The target was a DUF5830 family protein from Natronomonas.

Target sequence: MDESENPVELGVQLLARLEDAELALPDVIDRIETITTHPETTRAILEEAEKRGHITREGDTVKPAGGQFLSFESEVVSREGDFECRRCGASISTGYFMKLEAGEHGPFGSSCIRKVTGRE

Starting minibinder sequence: PNEFERFIESQPGLSPEIRRLMLETARRLMGGAMGPGASPRVQRKALNKFQVAAMMVLLPVMSAEDRRAFEAEMARQWAILEERERRAQ

The predicted pose of the binder on its target:
Amino acid sequence: MDESENPVELGVQLLARLEDAELALPDVIDRIETITTHPETTRAILEEAEKRGHITREGDTVKPAGGQFLSFESEVVSREGDFECRRCGASISTGYFMKLEAGEHGPFGSSCIRKVTGRE
Amino acid sequence: PNEFERFIESQPGLSPEIRRLMLETARRLMGGAMGPGASPRVQRKALNKFQVAAMMVLLPVMSAEDRRAFEAEMARQWAILEERERRAQ
């Protein structure tokens, strides 16, 4: 079941947690694409995150504000099942989910959840 | 050049800097993605990235006429992609 009934809020909260010092706009959009590929929703996420101060943008460059990194120890949960990673599409048996205020975001493989947050 | 590069080149009123940025973005994001070997999933992501980047960079400087033309072209491209997706199942 997809809990993306509030994709704008989920996306804003994802962007608030990014660890990147700076990234290109297409790379930010890649992160948002784990939630939505709808252009108007993607634009709304970016505009609201900027309005709230979670990111700043100059042309094609985005700088996350930082300082609110996700705690993988307390804010990531894993579950066993039959999943498809939301980042890469691979079949996985262990799904990792971010616990954001607006809801859980996932599943991801263990390497992909690090890439989505900018932890690598 | 791909369809998006031709569209960008045909927009009167874009500053040289904005035109260059959009052409580079379209070439990087859409060149391979619009080829016969790209899957609909790859094309969907590329189209989303291009449209969002264009909206964030170009909309503040577009005339109403140019915005309508851009929106019409995006609608055409999404319709083509959605047809491909139906065929690929």

All structures and binding effects described here were predicted by computation, not measured in a laboratory.

Round 1 made the binder mutations R44H and W78K, and the modelled interface deteriorated sharply relative to the starting design. In helix 3, R44 had rested against the target's T37, whereas histidine found no lasting contact. In helix 4, lysine only grazed the target's P39, which tryptophan had covered. The binder's K45 and N48 also lost contacts with the target's E33, although its M56 gained one with the target's L46. The damage could not be assigned to either mutation alone, and the starting design remained the current lead.

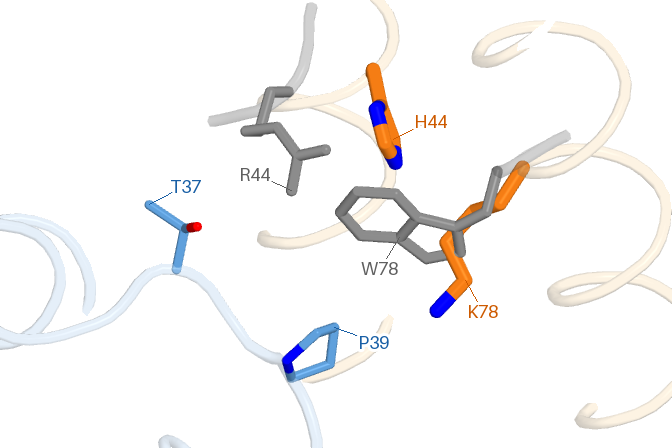
W78K and R44H near the target's T37 and P39, with old side chains in gray, new ones in orange and target residues in blue. In every panel, a dashed line is a polar contact in that particular model; a bond that most other predictions lack is treated as absent in the text.

Round 2 introduced I18L and A53Y, and the modelled interface improved. The small alanine in helix 3 had scarcely reached the target's L25 and I29. Tyrosine lay against the target's L25, P26 and D60 and hydrogen-bonded to D60, plausibly because its ring suited the nonpolar patch and its hydroxyl the neighbouring acid. Position 18, in helix 2, had no persistent target contact with either residue, but a contribution could not be excluded. Although the binder's K49 lost its salt bridge to the target's E33, this design became the current lead.

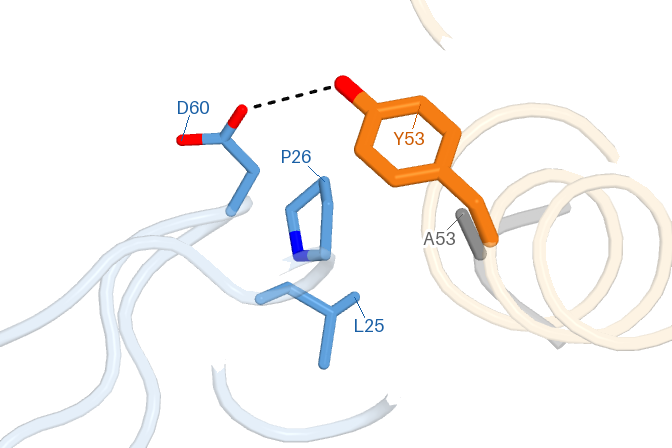
A53Y beside the target's L25, P26 and D60.

With V52Q and W78N, round 3 was far inferior to the current lead by the score. V52, in helix 3, had nestled among the target's I29, P39 and T42, and W78 had also touched P39. The mutant could not be placed reliably on the target, leaving its contacts unknown. Polar amides probably made poor substitutes for hydrophobic side chains on this largely nonpolar surface.

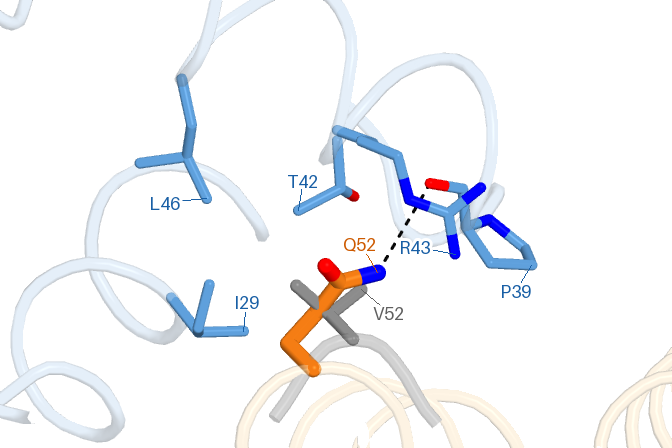
V52Q among the target's I29, P39, T42, R43 and L46.

Round 4 paired N48Q with V52Y in helix 3, and the modelled interface deteriorated severely. N48 had hydrogen-bonded to the target's E33 and leaned on its T37, one helical turn from the binder's V52. No dependable binding arrangement emerged for the mutant. Both replacements were larger, so crowding was a reasonable explanation, though an unconfirmed one.

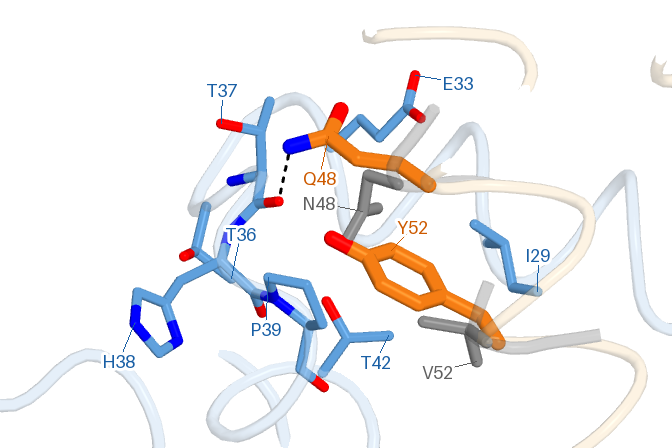
V52Y and N48Q with the target's I29, E33, T37, P39 and T42.

N2T and V61S, in round 5, gave a design that was superior by the score. Both positions lay in binder loops, and neither engaged the target consistently before or after, so the contacts did not explain the gain. Both mutations were carried into the current lead.

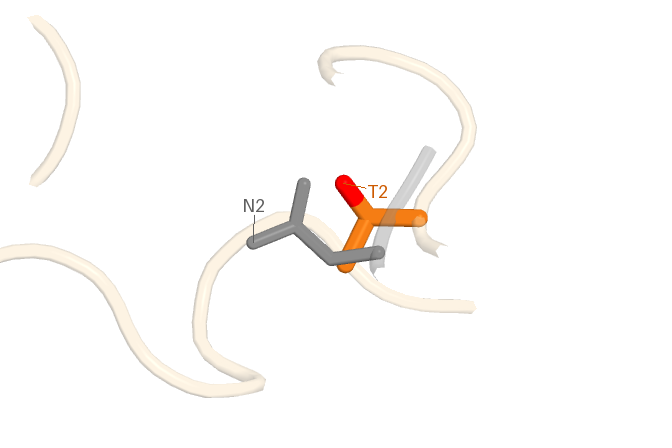
N2T on the binder, with no target residue near enough to be drawn.

The mutations in round 6 were Q51W and M56V, both in helix 3, and the modelled interface deteriorated. Tryptophan met the target's P39 as glutamine had, adding bulk without a new partner. Methionine had reached the target's L46 and R57, while valine kept R57 and exchanged L46 for L25. Contact with the target's T37 also passed from the binder's R44 to its K45. A long, flexible side chain may have fitted position 56 better than a short, branched one, but that change was not tested alone.

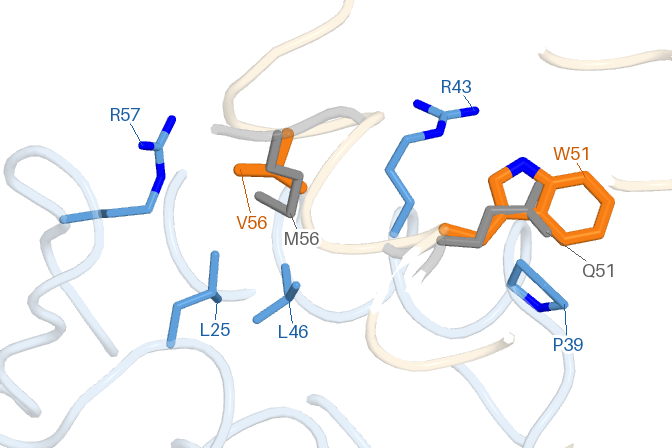
M56V and Q51W near the target's L25, P39, R43, L46 and R57.

Round 7 combined Q51R with Y53Q and proved far inferior by the score. In the current lead, Q51 touched the target's P39, and Y53 engaged its L25, P26 and D60. The mutant's placement was too uncertain to read contacts from. Loss of the aromatic ring was one likely cause, and the added positive charge at position 51 may have contributed.

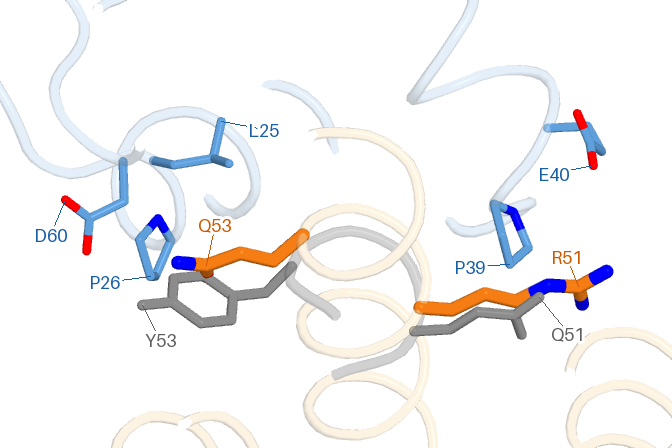
Y53Q and Q51R with the target's L25, P26, P39, E40 and D60.

After N48T and Y53H in round 8, the modelled interface deteriorated markedly. Threonine stayed against the target's T37 and P39 but hydrogen-bonded to the T37 backbone instead of E33. Histidine preserved the packing against the target's L25, P26 and D60 without the hydrogen bond to D60. The binder's M56 gained a backbone hydrogen bond to the target's R57. With so much packing intact, the result suggested that one or both of the original hydrogen bonds mattered.

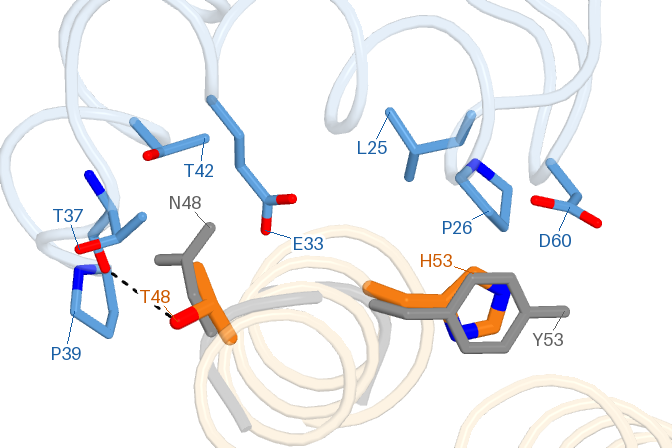
N48T and Y53H with the target's L25, P26, E33, T37, P39 and D60.

Round 9 tested R41Y and K49H in helix 3, and the design was greatly inferior by the score. R41 had brushed the target's C85, R86 and G89, while tyrosine held no contact. K49 had lain along the target's P26 and I29 and formed a salt bridge with its D30. Histidine kept that packing and hydrogen-bonded to D30 and the P26 backbone, and the binder's M56 again added its backbone bond. Being mostly uncharged, histidine probably could not replace the salt bridge, though R41Y may have shared the blame.

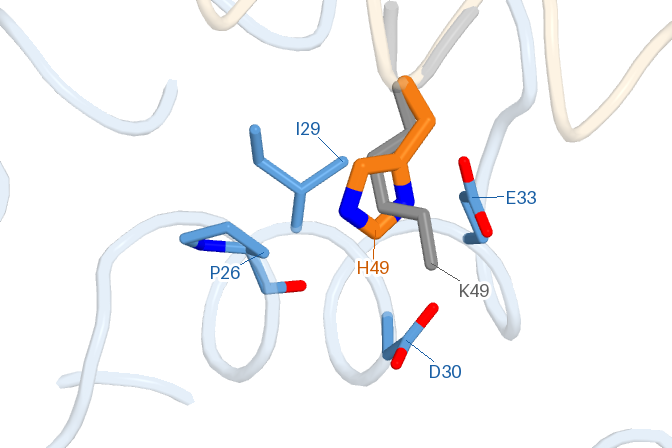
K49H beside the target's P26, I29, D30 and E33.

R41H and R44N followed in round 10, and the modelled interface deteriorated steeply. Neither new residue held on to the target, so the faint contacts of R41 and the packing of R44 against the target's T37 were gone, while the M56 backbone bond reappeared. These modest changes did not account for so large a decline. Removing two positive charges facing an acidic target may have played a part.

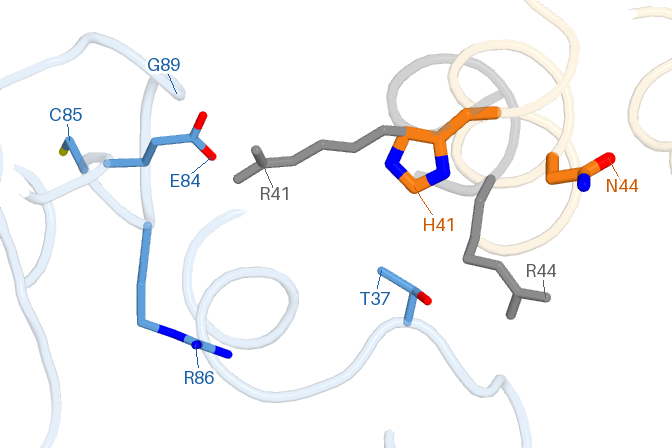
R41H and R44N near the target's T37, E84, C85, R86 and G89.

In round 11, R44P and V52A left the design far inferior by the score. R44 had touched the target's T37 and V52 its I29, P39 and T42, but the mutant yielded no trustworthy complex for comparison. Proline, which lacks a backbone amide hydrogen, could have disrupted helix 3, and alanine may have been too small to fill the space left by valine.

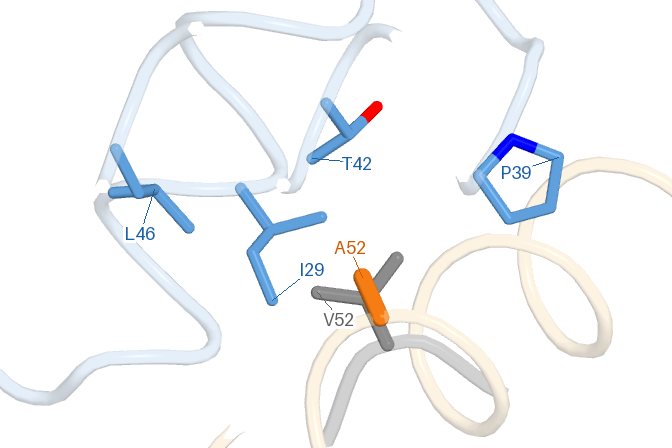
V52A among the target's I29, P39, T42 and L46.

Round 12 brought R44D and N48P, with which the modelled interface deteriorated heavily. Aspartate gave up the contact with the target's T37. Proline lost the hydrogen bond to the target's E33 and only skimmed its T37 and P39. Besides those losses, a proline within the main binding helix and a negative charge near an acidic surface were both plausible liabilities.

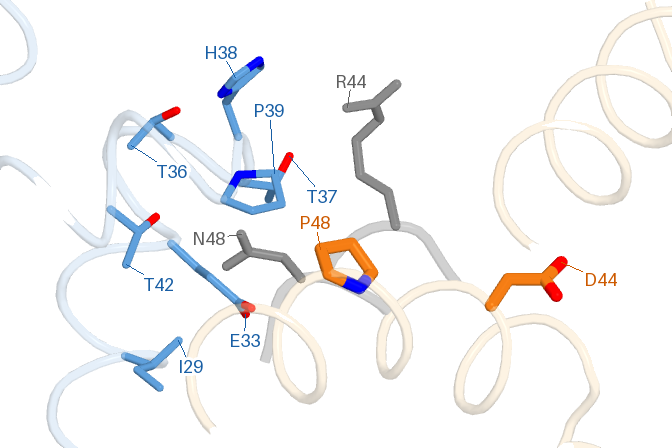
N48P and R44D with the target's E33, T36, T37, H38, P39 and T42.

Y53E and V57L made the round 13 design inferior by the score. Glutamate barely reached the target's L25, P26 and I29 and lost the hydrogen bond to D60, a fellow acid likely to repel it. Further along helix 3, valine had touched the target's D60, and leucine extended this to L25 and G59. The binder's K49 also regained its salt bridge to the target's E33. These gains apparently fell short of replacing the tyrosine.

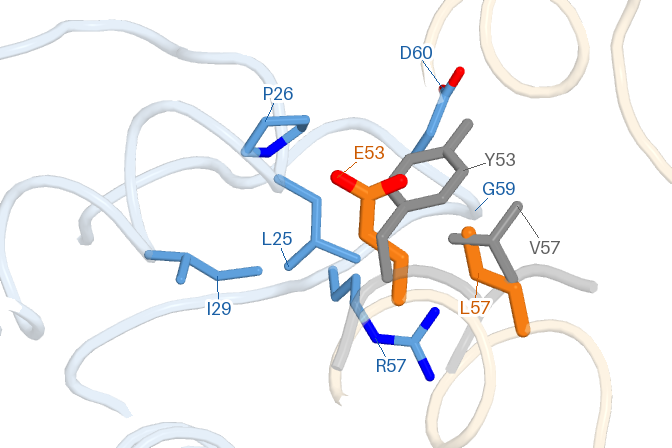
Y53E and V57L near the target's L25, P26, I29, R57, G59 and D60.

Round 14 tried L29V and K45R, and the modelled interface was essentially unchanged in quality. In helix 2, valine met the target's P26 just as leucine had. In helix 3, arginine retained the lysine's contact with the target's E33 and made hydrogen bonds to the backbone of its E33, R86 and R87. The extra bonds brought no net benefit in this pairing, and the round 5 design remained the current lead.

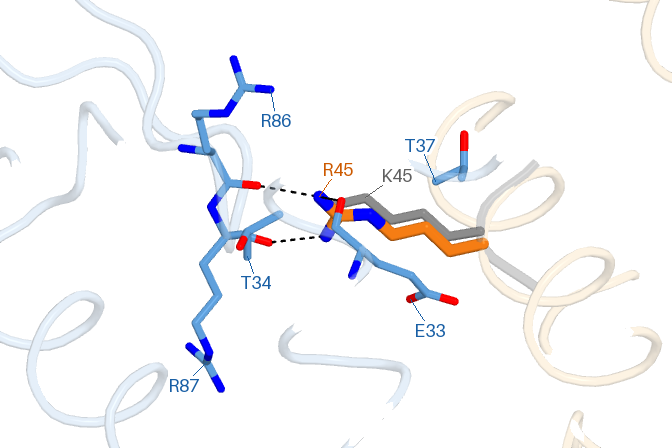
K45R beside the target's E33, T34, T37, R86 and R87.

With R44S and K45N, round 15 came out about level by the score. Serine only grazed the target's T37, where arginine had packed, and asparagine maintained contact with its E33. Neither mutation was kept. The result indicated that R44 was dispensable here, so the earlier declines involving that position could not simply be put down to losing arginine or positive charge.

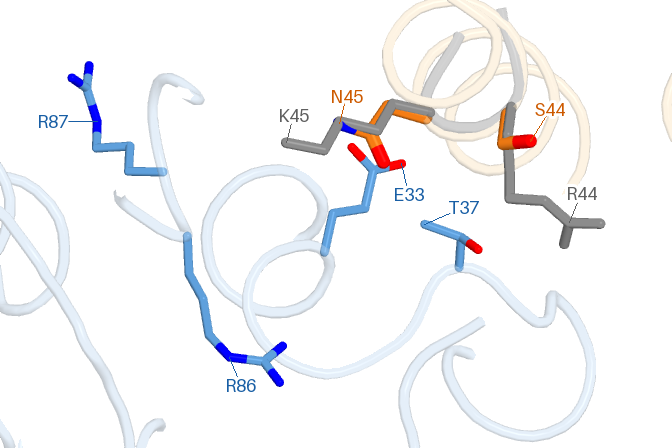
K45N and R44S near the target's E33, T37, R86 and R87.

Round 16 combined F7V with M55E, and the modelled interface improved. In helix 3, methionine had rested against the target's R43. Glutamate kept that contact and added a salt bridge, while the binder's V52 also came to touch R43. Charge pairing was the likeliest source of the gain, although F7V, in helix 1 and without stable target contact before or after, could have acted indirectly. Both mutations entered the current lead.

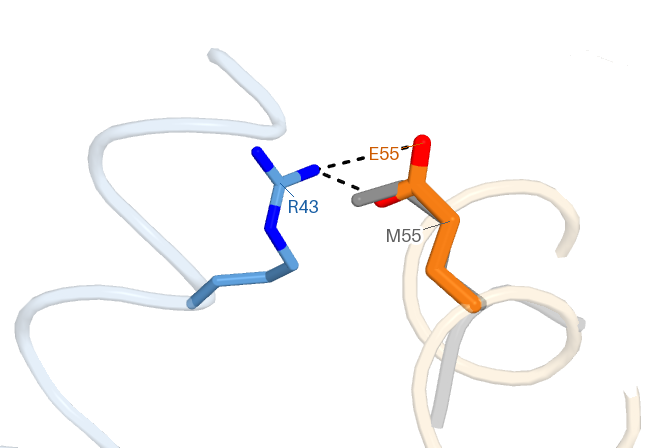
M55E beside the target's R43.

R41H and V57Q, in round 17, were roughly equal to the current lead by the score. In that lead, R41 formed a salt bridge with the target's E84 and a hydrogen bond to its R86 backbone, both of which histidine lost. V57 by then only skimmed the target, whereas glutamine lay against its L25 and hydrogen-bonded to its R57 and the backbone of G59. The changes may have offset each other, or both may have mattered little. Neither was adopted.

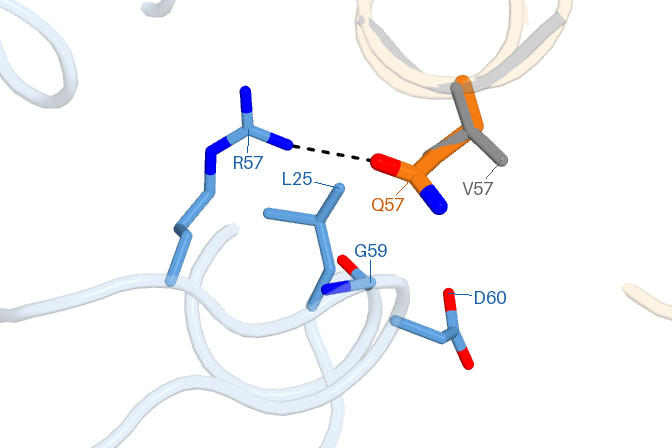
V57Q with the target's L25, R57, G59 and D60.

The best design overall came from round 16. It carried N2T, F7V, I18L, A53Y, M55E and V61S, was far superior to the starting design by the score, and had a confidently predicted interface.

Final sequence: PTEFERVIESQPGLSPELRRLMLETARRLMGGAMGPGASPRVQRKALNKFQVYAEMVLLPSMSAEDRRAFEAEMARQWAILEERERRAQ

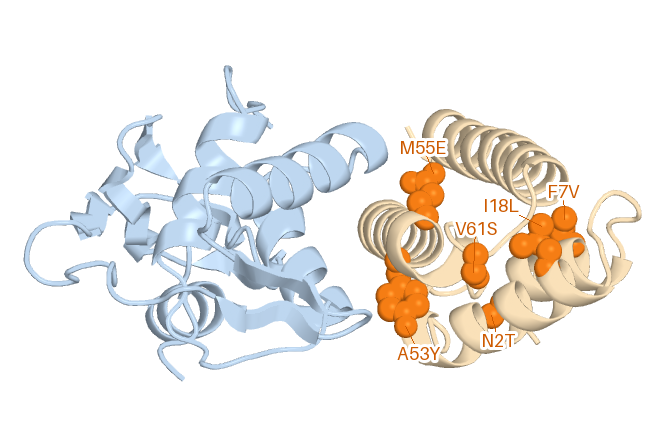
The whole final complex, with the target in pale blue, the binder in pale orange and side chains that differ from the start as orange spheres.

The predictions favored a binder that presented helix 3 to this target, with a hydrophobic centre flanked by matched polar groups. At the centre, they favored a compact valine at 52 against the target's I29, P39 and T42, a tyrosine at 53 covering its L25 and P26 and bonding to D60, and a long nonpolar side chain at 56 reaching its L25, L46 and R57. Around these, they favored asparagine at 48 for the target's E33 and T42, a positive charge at 49 for its D30, and a negative charge at 55 for its R43. The binder's L29 added support on the target's P26, as its Q51 and W78 did on P39. Binder positions 29, 41, 44, 45 and 57 tolerated certain replacements.

Because mutations always came in pairs, these preferences remained inferences. Within that limit, the predictions favored avoiding proline in helix 3, a polar or differently sized residue at 52, replacement of the tyrosine at 53, polar substitutes for W78, and changes that broke the hydrogen bond from N48 to the target's E33 or the salt bridge from K49 to its D30.